A phenylalanine on a loop, with a tyrosine and a lysine nearby, was the most distinctive residue of this site on the self-protective colicin-like immunity protein from an unclassified Butyrivibrio. Beside the loop, a helical stretch offered an alanine, a methionine and several polar side chains.

Target sequence: MEKVLGLFKELLQFFKNYGDSRITPQYKSLQGAIEYLESDALEEDKVDCIEACYRSLYPPREGLSEFYVFNKDADRMNEINSELERIKGELGRAVAAVLDQ

Starting binder, a nanobody: QVQLQESGGGLVQAGGSLRLSCAASGSTFNILVSGWYRQAPGKEREFVAAILKDGSLEYADSVKGRFTISRDNAKNTVYLQMNSLKPEDTAVYYCAVYKNFGTKRWYWGQGTQVTVSS

Here is the predicted structure of the unmutated complex.
């Protein structure tokens, strides 16, 4: 539970630093999920919130499957998108662990 | 694996023109950006131009209005038309693609020399 919340916060910060209109739905979904997970909601409802938010990050088109950050400095572009891919990978594993309980 | 082969470099007088080509072969799917970078002796590699998957174009300020990037998808080839060349354009020009295959990263050609004499 806490690991997913931390990774949602990392992803939200990444979008604050590098995002644009392509991922506005994902940005809003993360904000709502973080707020809900920090509330007094029941653990079972928080698990449902995690699943719903994660699914919204990967719609059939657009979303995290297609998103990347362009930068004219090639090394900087590699660094920025490598950070995104690390967050995505860690988040997927953390969500799977929570849903597997 | 994508392989990139540049051609069209050479020696030209200031004010002249050159057209660079970059042929891509091998695994050419999931290319997000195709572009050109250049490196002069003793300097860091710098951005020249790019064409993004959605068709948007980007240019360095120093070449805008003089250089044009274009793409022929049927030939898997990207071009750089360089007009009004200046001695400061002298560099090795590298074709590059940013490709999404598990890990997103840049892939580079071996480079082609462009020399602009006064």
């Amino acid at each position: 539970m806490e690991k997913v919340l931390g990774l949602f916060k990392e992803l939200l910060q990444f979008f604050k630093n590098y995002g644009d209109s392509r991922i506005t739905p994902q940005y809003k979904s993360l904000q709502g999920a973080i707020e809900y997970l920090e509330s007094d909601a029941l653990e079972e409802d928080k698990v449902d919130c995690i699943e719903a938010c994660y699914r919204s990050l990967y719609p059939p088109r657009e979303g995290l499957s297609e998103f990347y950050v362009f930068n004219k400095d090639a090394d900087r572009m590699n660094e920025i998108n490598s950070e995104l891919e690390r967050i995505k990978g860690e988040l997927g594993r953390a969500v799977a662990a929570v849903l597997d309980q | 694996q994508v392989q990139l082969q540049e051609s069209g470099g050479g020696l030209v007088q200031a004010g002249g023109s050159l057209r660079l080509s970059c042929a891509a072969s091998g695994s050419t799917f999931n290319i997000l950006v195709s572009g050109w970078y250049r490196q002069a002796p003793g300097k860091e590699r710098e951005f020249v131009a790019a064409i993004l998957k959605d068709g948007s174009l980007e240019y360095a300020d120093s070449v805008k209005g003089r250089f044009t990037i274009s793409r022929d998808n049927a030939k898997n080839t990207v071009y750089l038309q360089m007009n009004s060349l200046k001695p400061e354009d002298t560099a090795v020009y590298y074709c590059a693609v940013y490709k999404n295959f598990g890990t997103k990263r840049w892939y580079w050609g071996q480079g082609t020399q462009v020399t602009v004499s006064s």

Residues are numbered sequentially along each chain, not by an antibody scheme. Every structure, gain, loss and tie described here was computed rather than measured.

At the start, the binder's Val33, Phe47, Ala50, Leu52 and Glu58 surrounded the target's Phe70. From CDR3, Tyr98 and Trp106 lay against the target's Met77, while Lys104 paired with its Glu85. This nanobody was the first template, meaning the best design so far, on which edits were made and against which they were judged.

The first design changed the binder's Tyr59 to Trp and Asn100 to Asp, and the predicted binding outcome was a wash. Position 59, in CDR2, hydrogen-bonded to the target's Lys72 through its backbone, which tryptophan did just as tyrosine had. Position 100, in CDR3, had no lasting contact with the target in either form.

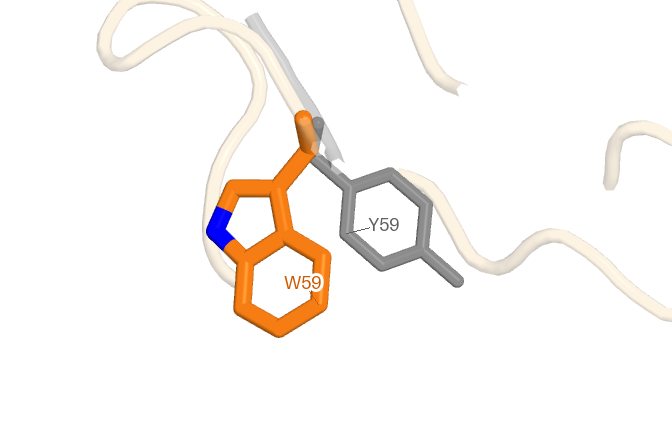
Tyr59 to Trp, with the old side chain gray and the new one orange; target residues, blue in close-ups, are too distant to appear here. Each close-up shows one of several predicted models, with close polar atoms joined by dashes; the description keeps to bonds found in a majority of the models.

The binder with Ala50 to Asp and Tyr59 to Phe, both in CDR2, was predicted to be a far weaker hit than the template. It could not be placed reliably on the target, so its new contacts were unknown. Ala50 had rested against the target's Phe70, and burying a carboxylate beside that ring was a plausible cause, though the two edits were not separated.

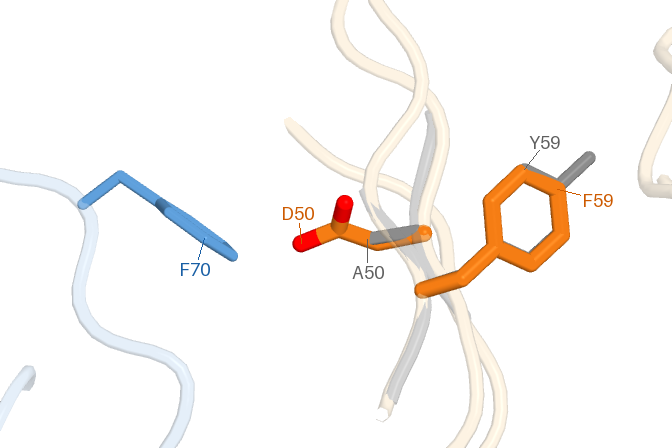
Ala50 to Asp and Tyr59 to Phe, laid onto the template's pose, with the target's Phe70.

Changing Leu52 to Phe and Tyr98 to Phe was expected to leave the binder better able to bind. Position 52, in CDR2, stayed against the target's Phe70, now ring to ring. Position 98 gave up a hydrogen bond to the target's Asn81, still leaned on that residue and Met77, and also reached Tyr68. Meanwhile the binder's Glu58 moved from Phe70 into a salt bridge with the target's Lys72. Better aromatic packing may have helped at either edited position. This design became the template.

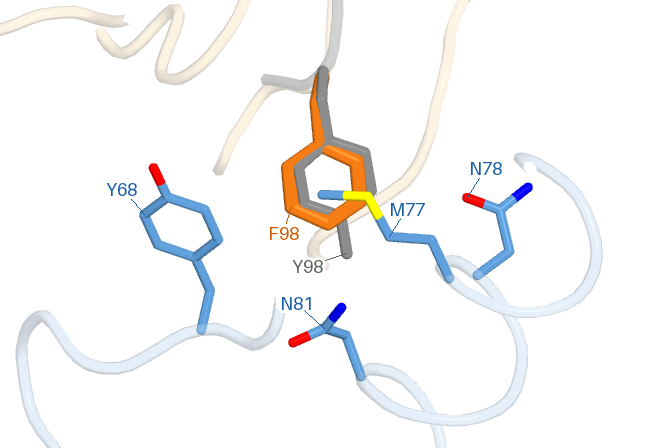
Tyr98 to Phe, with the target's Tyr68, Met77, Asn78 and Asn81.

For Tyr59 to Asp with Phe101 to Asp, the computed outcome against the new template was a gain. Position 59 only grazed the target's Lys72 before and after, and position 101, in CDR3, never engaged the target steadily, so the contacts did not explain the result. Both edits were carried forward.

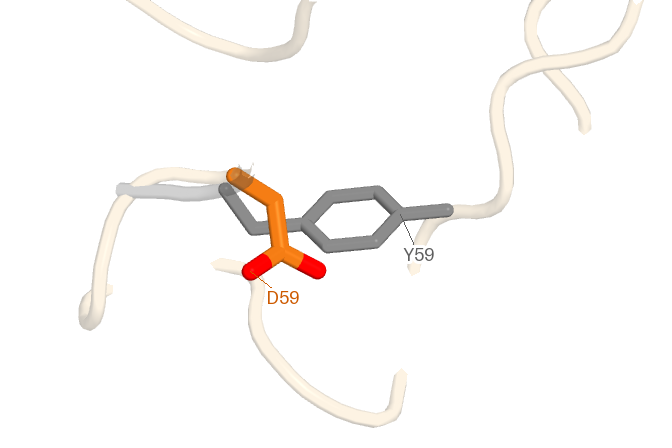
Tyr59 to Asp, with no target residue near enough to be drawn.

With Asp59 changed back to Tyr, the binder was modelled as a hit comparable to the template. Either side chain merely brushed the target's Lys72. Undoing half of a paired edit helps to assign credit, and this tie suggested that Asp101 had supplied more of the preceding gain. The template kept Asp59.

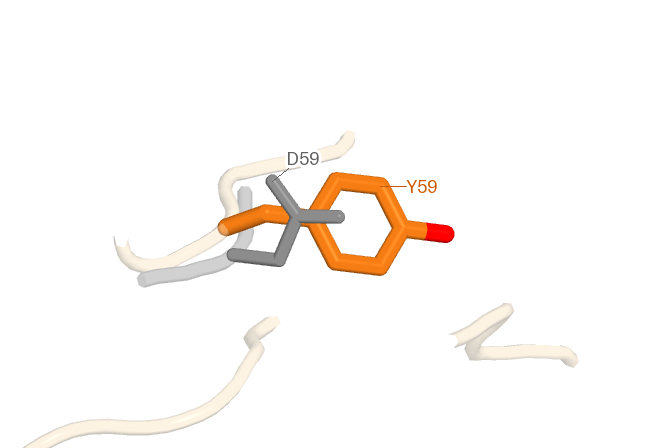
Asp59 to Tyr, with no target residue close enough to show.

The Glu58 to Ser design was expected to be about as able to bind as the template. Glutamate at this CDR2 position had lain along the target's Lys72 and paired with its charge, whereas serine hardly reached it. The salt bridge apparently added little, as often happens when water competes for both charges. Glu58 stayed.

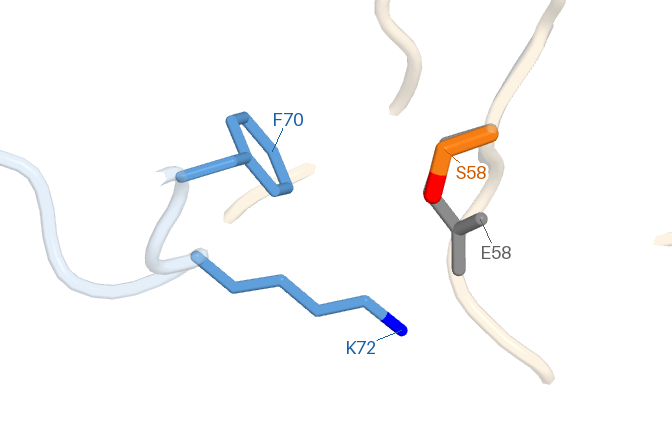
Glu58 to Ser, with the target's Phe70 and Lys72.

The predicted outcome for Phe98 to Val with Gly102 to His, both in CDR3, was a large loss. Phenylalanine had spanned the target's Tyr68, Met77 and Asn81, but the short, branched valine reached only Met77. Position 102 skimmed the target's Glu85 either way. The missing ring was therefore the likelier cause, although histidine could have contributed.

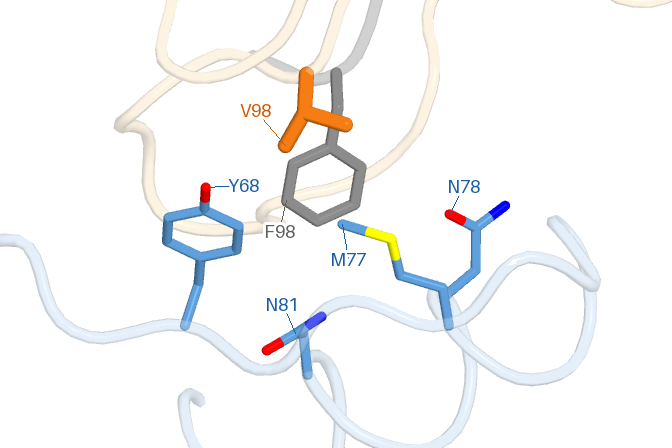
Phe98 to Val, with the target's Tyr68, Met77, Asn78 and Asn81.

The binder with Leu32 to Val and Trp106 to Phe was computed to be a weaker hit than the template. Position 32, in CDR1, still met the target's Tyr68. Phe106 kept the contacts with the target's Ala74 and Met77 and the backbone hydrogen bond to Asn78, but no longer packed against that asparagine. The smaller ring may have covered the helix less fully, and new contacts from the binder's Val33 and Asn100 did not make up the difference.

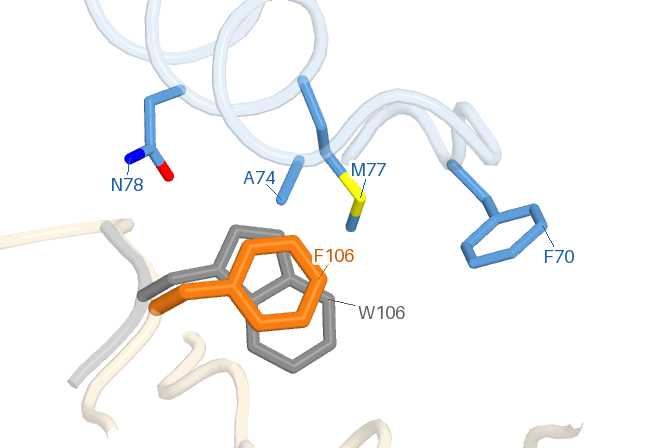
Trp106 to Phe, with the target's Phe70, Ala74, Met77 and Asn78.

Changing Arg105 to Leu, in CDR3, was predicted to leave the binder less able to bind. Arginine had scarcely met the target's Asn78, while leucine settled against Asn78, Asn81 and Ser82. Next door, the binder's Lys104 lost its links to the target's Phe67 and Glu85. Leucine may have drawn the loop into a less favorable arrangement against this polar surface, so added contact was no guarantee of improvement.

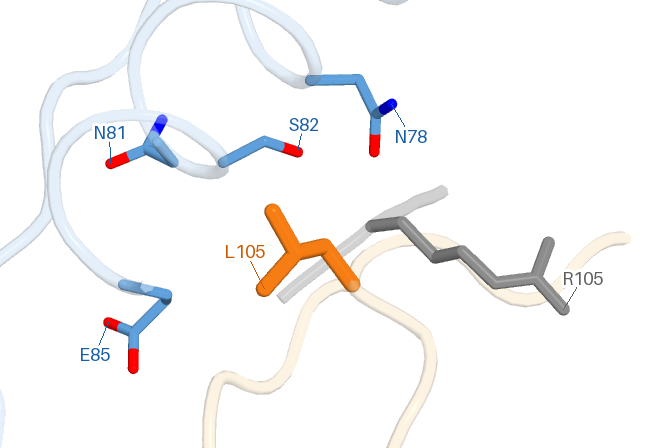
Arg105 to Leu, with the target's Asn78, Asn81, Ser82 and Glu85.

For Phe52 to Tyr with Asp59 to Ser, the modelled binding outcome was a loss. Tyrosine still lay on the target's Phe70, and serine gave up a marginal touch on Lys72. The extra hydroxyl may have been unwelcome in a nonpolar contact, but the contacts changed too little to settle which edit was responsible.

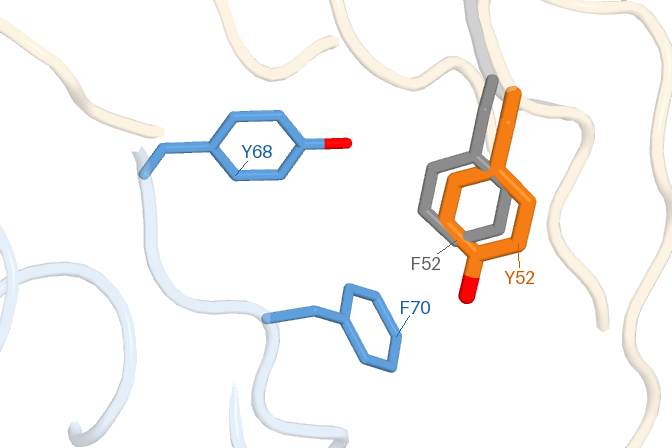
Phe52 to Tyr, with the target's Tyr68 and Phe70.

The design with Arg105 to Tyr and Trp106 to Ile was predicted to be a much weaker hit than the template. Position 105 remained at the fringe of the target's Asn78. Where tryptophan had covered the target's Ala74, Met77 and Asn78, isoleucine held only Ala74, and the backbone hydrogen bond to Asn78 was gone. A broad side chain probably helped to seat this part of CDR3, backbone included.

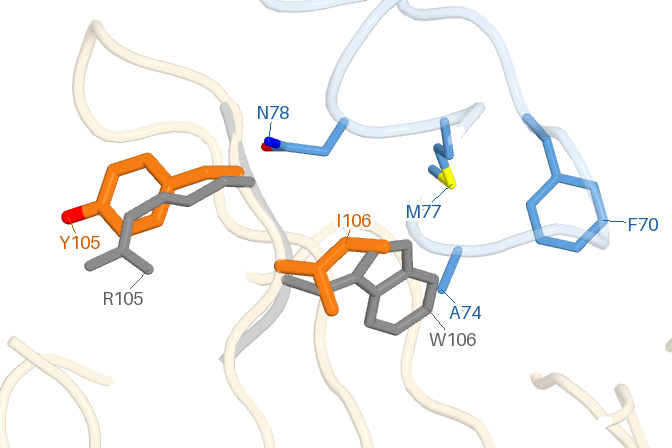
Trp106 to Ile and Arg105 to Tyr, with the target's Phe70, Ala74, Met77 and Asn78.

Changing Phe52 to Ile and Trp106 to Gln was expected to leave the binder far less able to bind. Isoleucine still contacted the target's Phe70, but glutamine only skimmed Ala74, Met77 and Asn78 and lacked the backbone hydrogen bond. A flexible amide seemed a poor substitute for the flat indole of tryptophan, though either edit could have done harm.

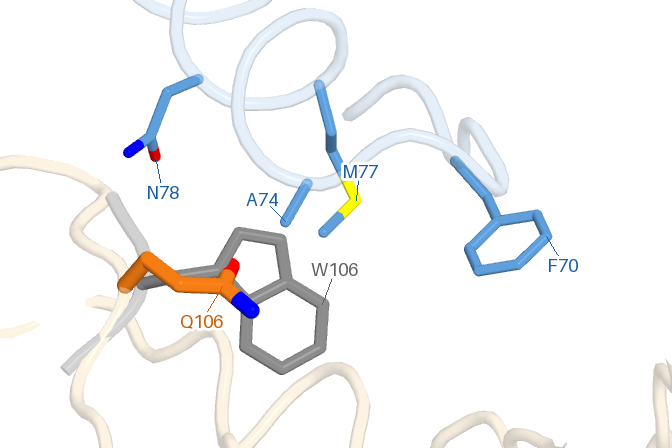
Trp106 to Gln, with the target's Phe70, Ala74, Met77 and Asn78.

The computed outcome for Phe52 to Ile alone was a loss. Here isoleucine left the target's Phe70 and just grazed Tyr68, while the binder's Val33 and Glu58 closed in on Phe70. Being hydrophobic was apparently not enough at position 52, where the reach and flat face of a ring seemed to matter. The drop was smaller than in the paired design, implying that Gln106 had carried its own cost.

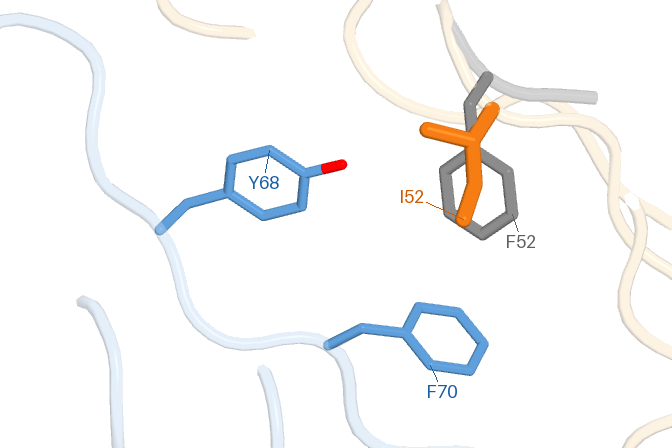
Phe52 to Ile, with the target's Tyr68 and Phe70.

With Phe98 to Met and Trp106 to Met, the binder was modelled as a far weaker hit than the template. Met98 kept the target's Tyr68 and Met77 but lost Asn81, and Met106 retained only Met77. The binder's framework Tyr37 also lost its hydrogen bond to the backbone of the target's Lys72. Methionine preserved the nonpolar character, but its slim, flexible chain probably could not supply the shape of the rings.

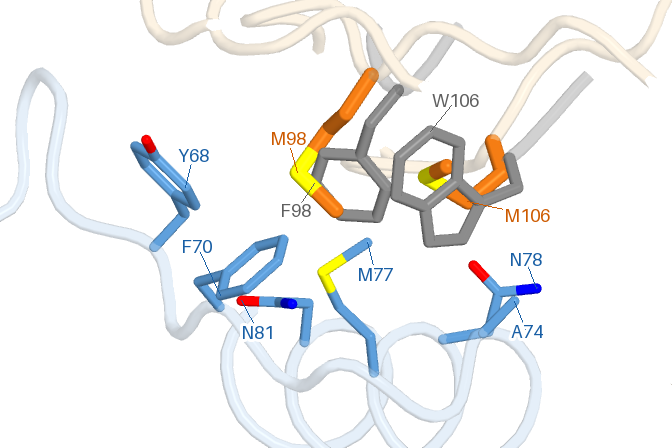
Phe98 to Met and Trp106 to Met, with the target's Tyr68, Phe70, Ala74, Met77, Asn78 and Asn81.

The single edit Phe98 to Asn was predicted to leave the binder much less able to bind. Asparagine held on to the target's Met77 but let go of Tyr68 and Asn81, and the binder's Val33 also parted from Tyr68. With no second edit involved, this was the clearest sign that position 98 needed a large nonpolar group to bridge the target's loop and helix.

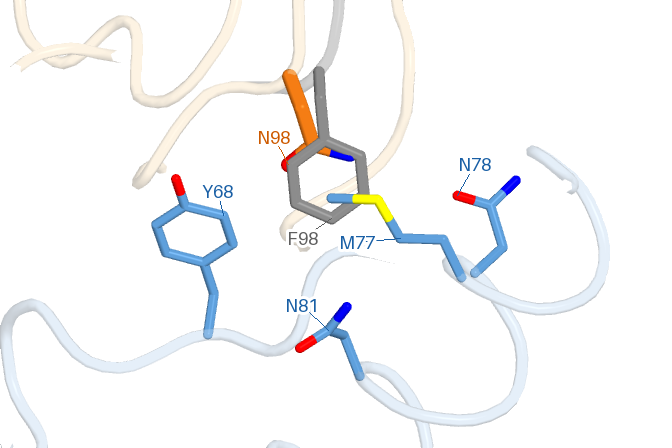
Phe98 to Asn, with the target's Tyr68, Met77, Asn78 and Asn81.

For Leu32 to Ile with Phe98 to Gln, the predicted binding outcome was a large loss. Both original residues had pressed on the target's Tyr68, but no dependable placement emerged for the edited binder. The result was consistent with a polar amide suiting position 98 poorly, although Ile32 could not be cleared of blame.

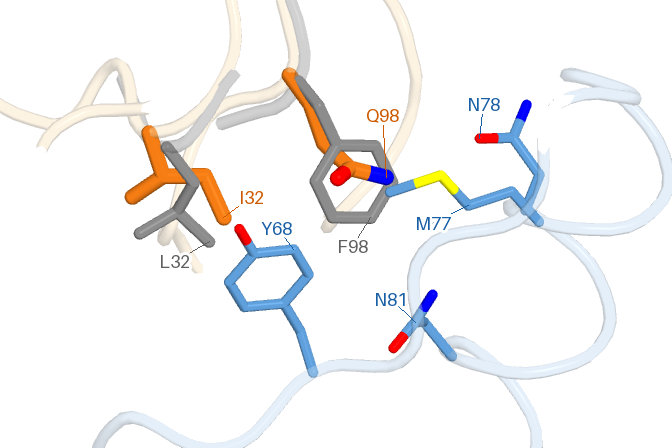
Phe98 to Gln and Leu32 to Ile, laid onto the template's pose, with the target's Tyr68, Met77, Asn78 and Asn81.

The binder with Arg105 to His was computed to be a hit comparable to the template. Histidine rested on the target's Asn78, which arginine had only brushed, and unlike leucine it left the neighboring contacts intact. A polar ring seemed to be tolerated here without adding much, and the template kept Arg105.

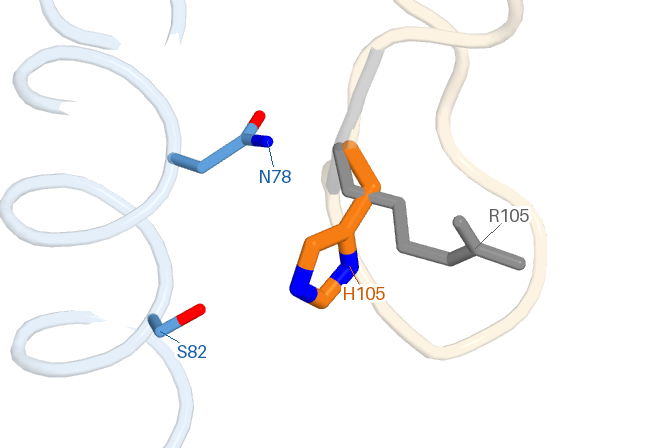
Arg105 to His, with the target's Asn78 and Ser82.

Changing Lys104 to Leu, in CDR3, was expected to leave the binder better able to bind. Lysine had formed a salt bridge with the target's Glu85 and a hydrogen bond to the backbone of Phe67, but it also sat near the target's positively charged Lys88. Leucine simply lay against Glu85, and elsewhere the binder's Arg45 lost its salt bridge with the target's Asp75. Relief from repulsion, and from the cost of stripping water off a charge, may have outweighed the lost bonds. The edit was kept.

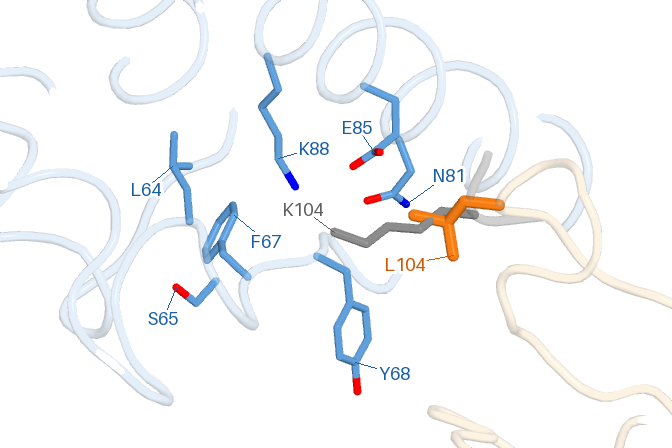
Lys104 to Leu, with target residues including Phe67, Tyr68, Asn81, Glu85 and Lys88.

That design was the best overall. It carried Leu52 to Phe, Tyr59 to Asp, Tyr98 to Phe, Phe101 to Asp and Lys104 to Leu, and was predicted to be far better than the starting nanobody, with a confidently modelled interface.

Final sequence: QVQLQESGGGLVQAGGSLRLSCAASGSTFNILVSGWYRQAPGKEREFVAAIFKDGSLEDADSVKGRFTISRDNAKNTVYLQMNSLKPEDTAVYYCAVFKNDGTLRWYWGQGTQVTVSS

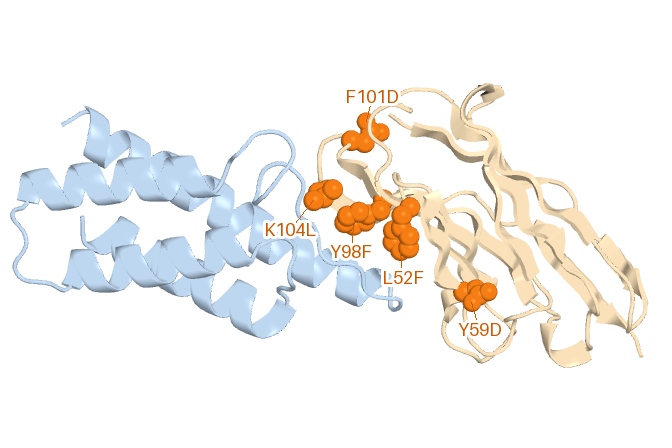
The whole final complex, with the target pale blue, the binder pale orange and the side chains that differ from the start as orange spheres.

The predictions favored a binder that met this target with aromatic rings: Phe52 on the target's Phe70, Phe98 across its Tyr68, Met77 and Asn81, and Trp106 over its Ala74 and Met77, with a backbone hydrogen bond to Asn78. In support, the binder's Leu32 and Val33 lay on Tyr68, its Phe47 and Ala50 on Phe70, and its Tyr37 and Trp108 on Ala74. Leucine was preferred to lysine at binder position 104, while positions 58 and 59 tolerated change. The predictions argued against smaller or nonaromatic replacements for the key rings, against leucine at 105 and, less certainly, against a hydroxyl at 52 or a charge at 50. Broad, close-fitting nonpolar contact appeared to count for more at this site than salt bridges.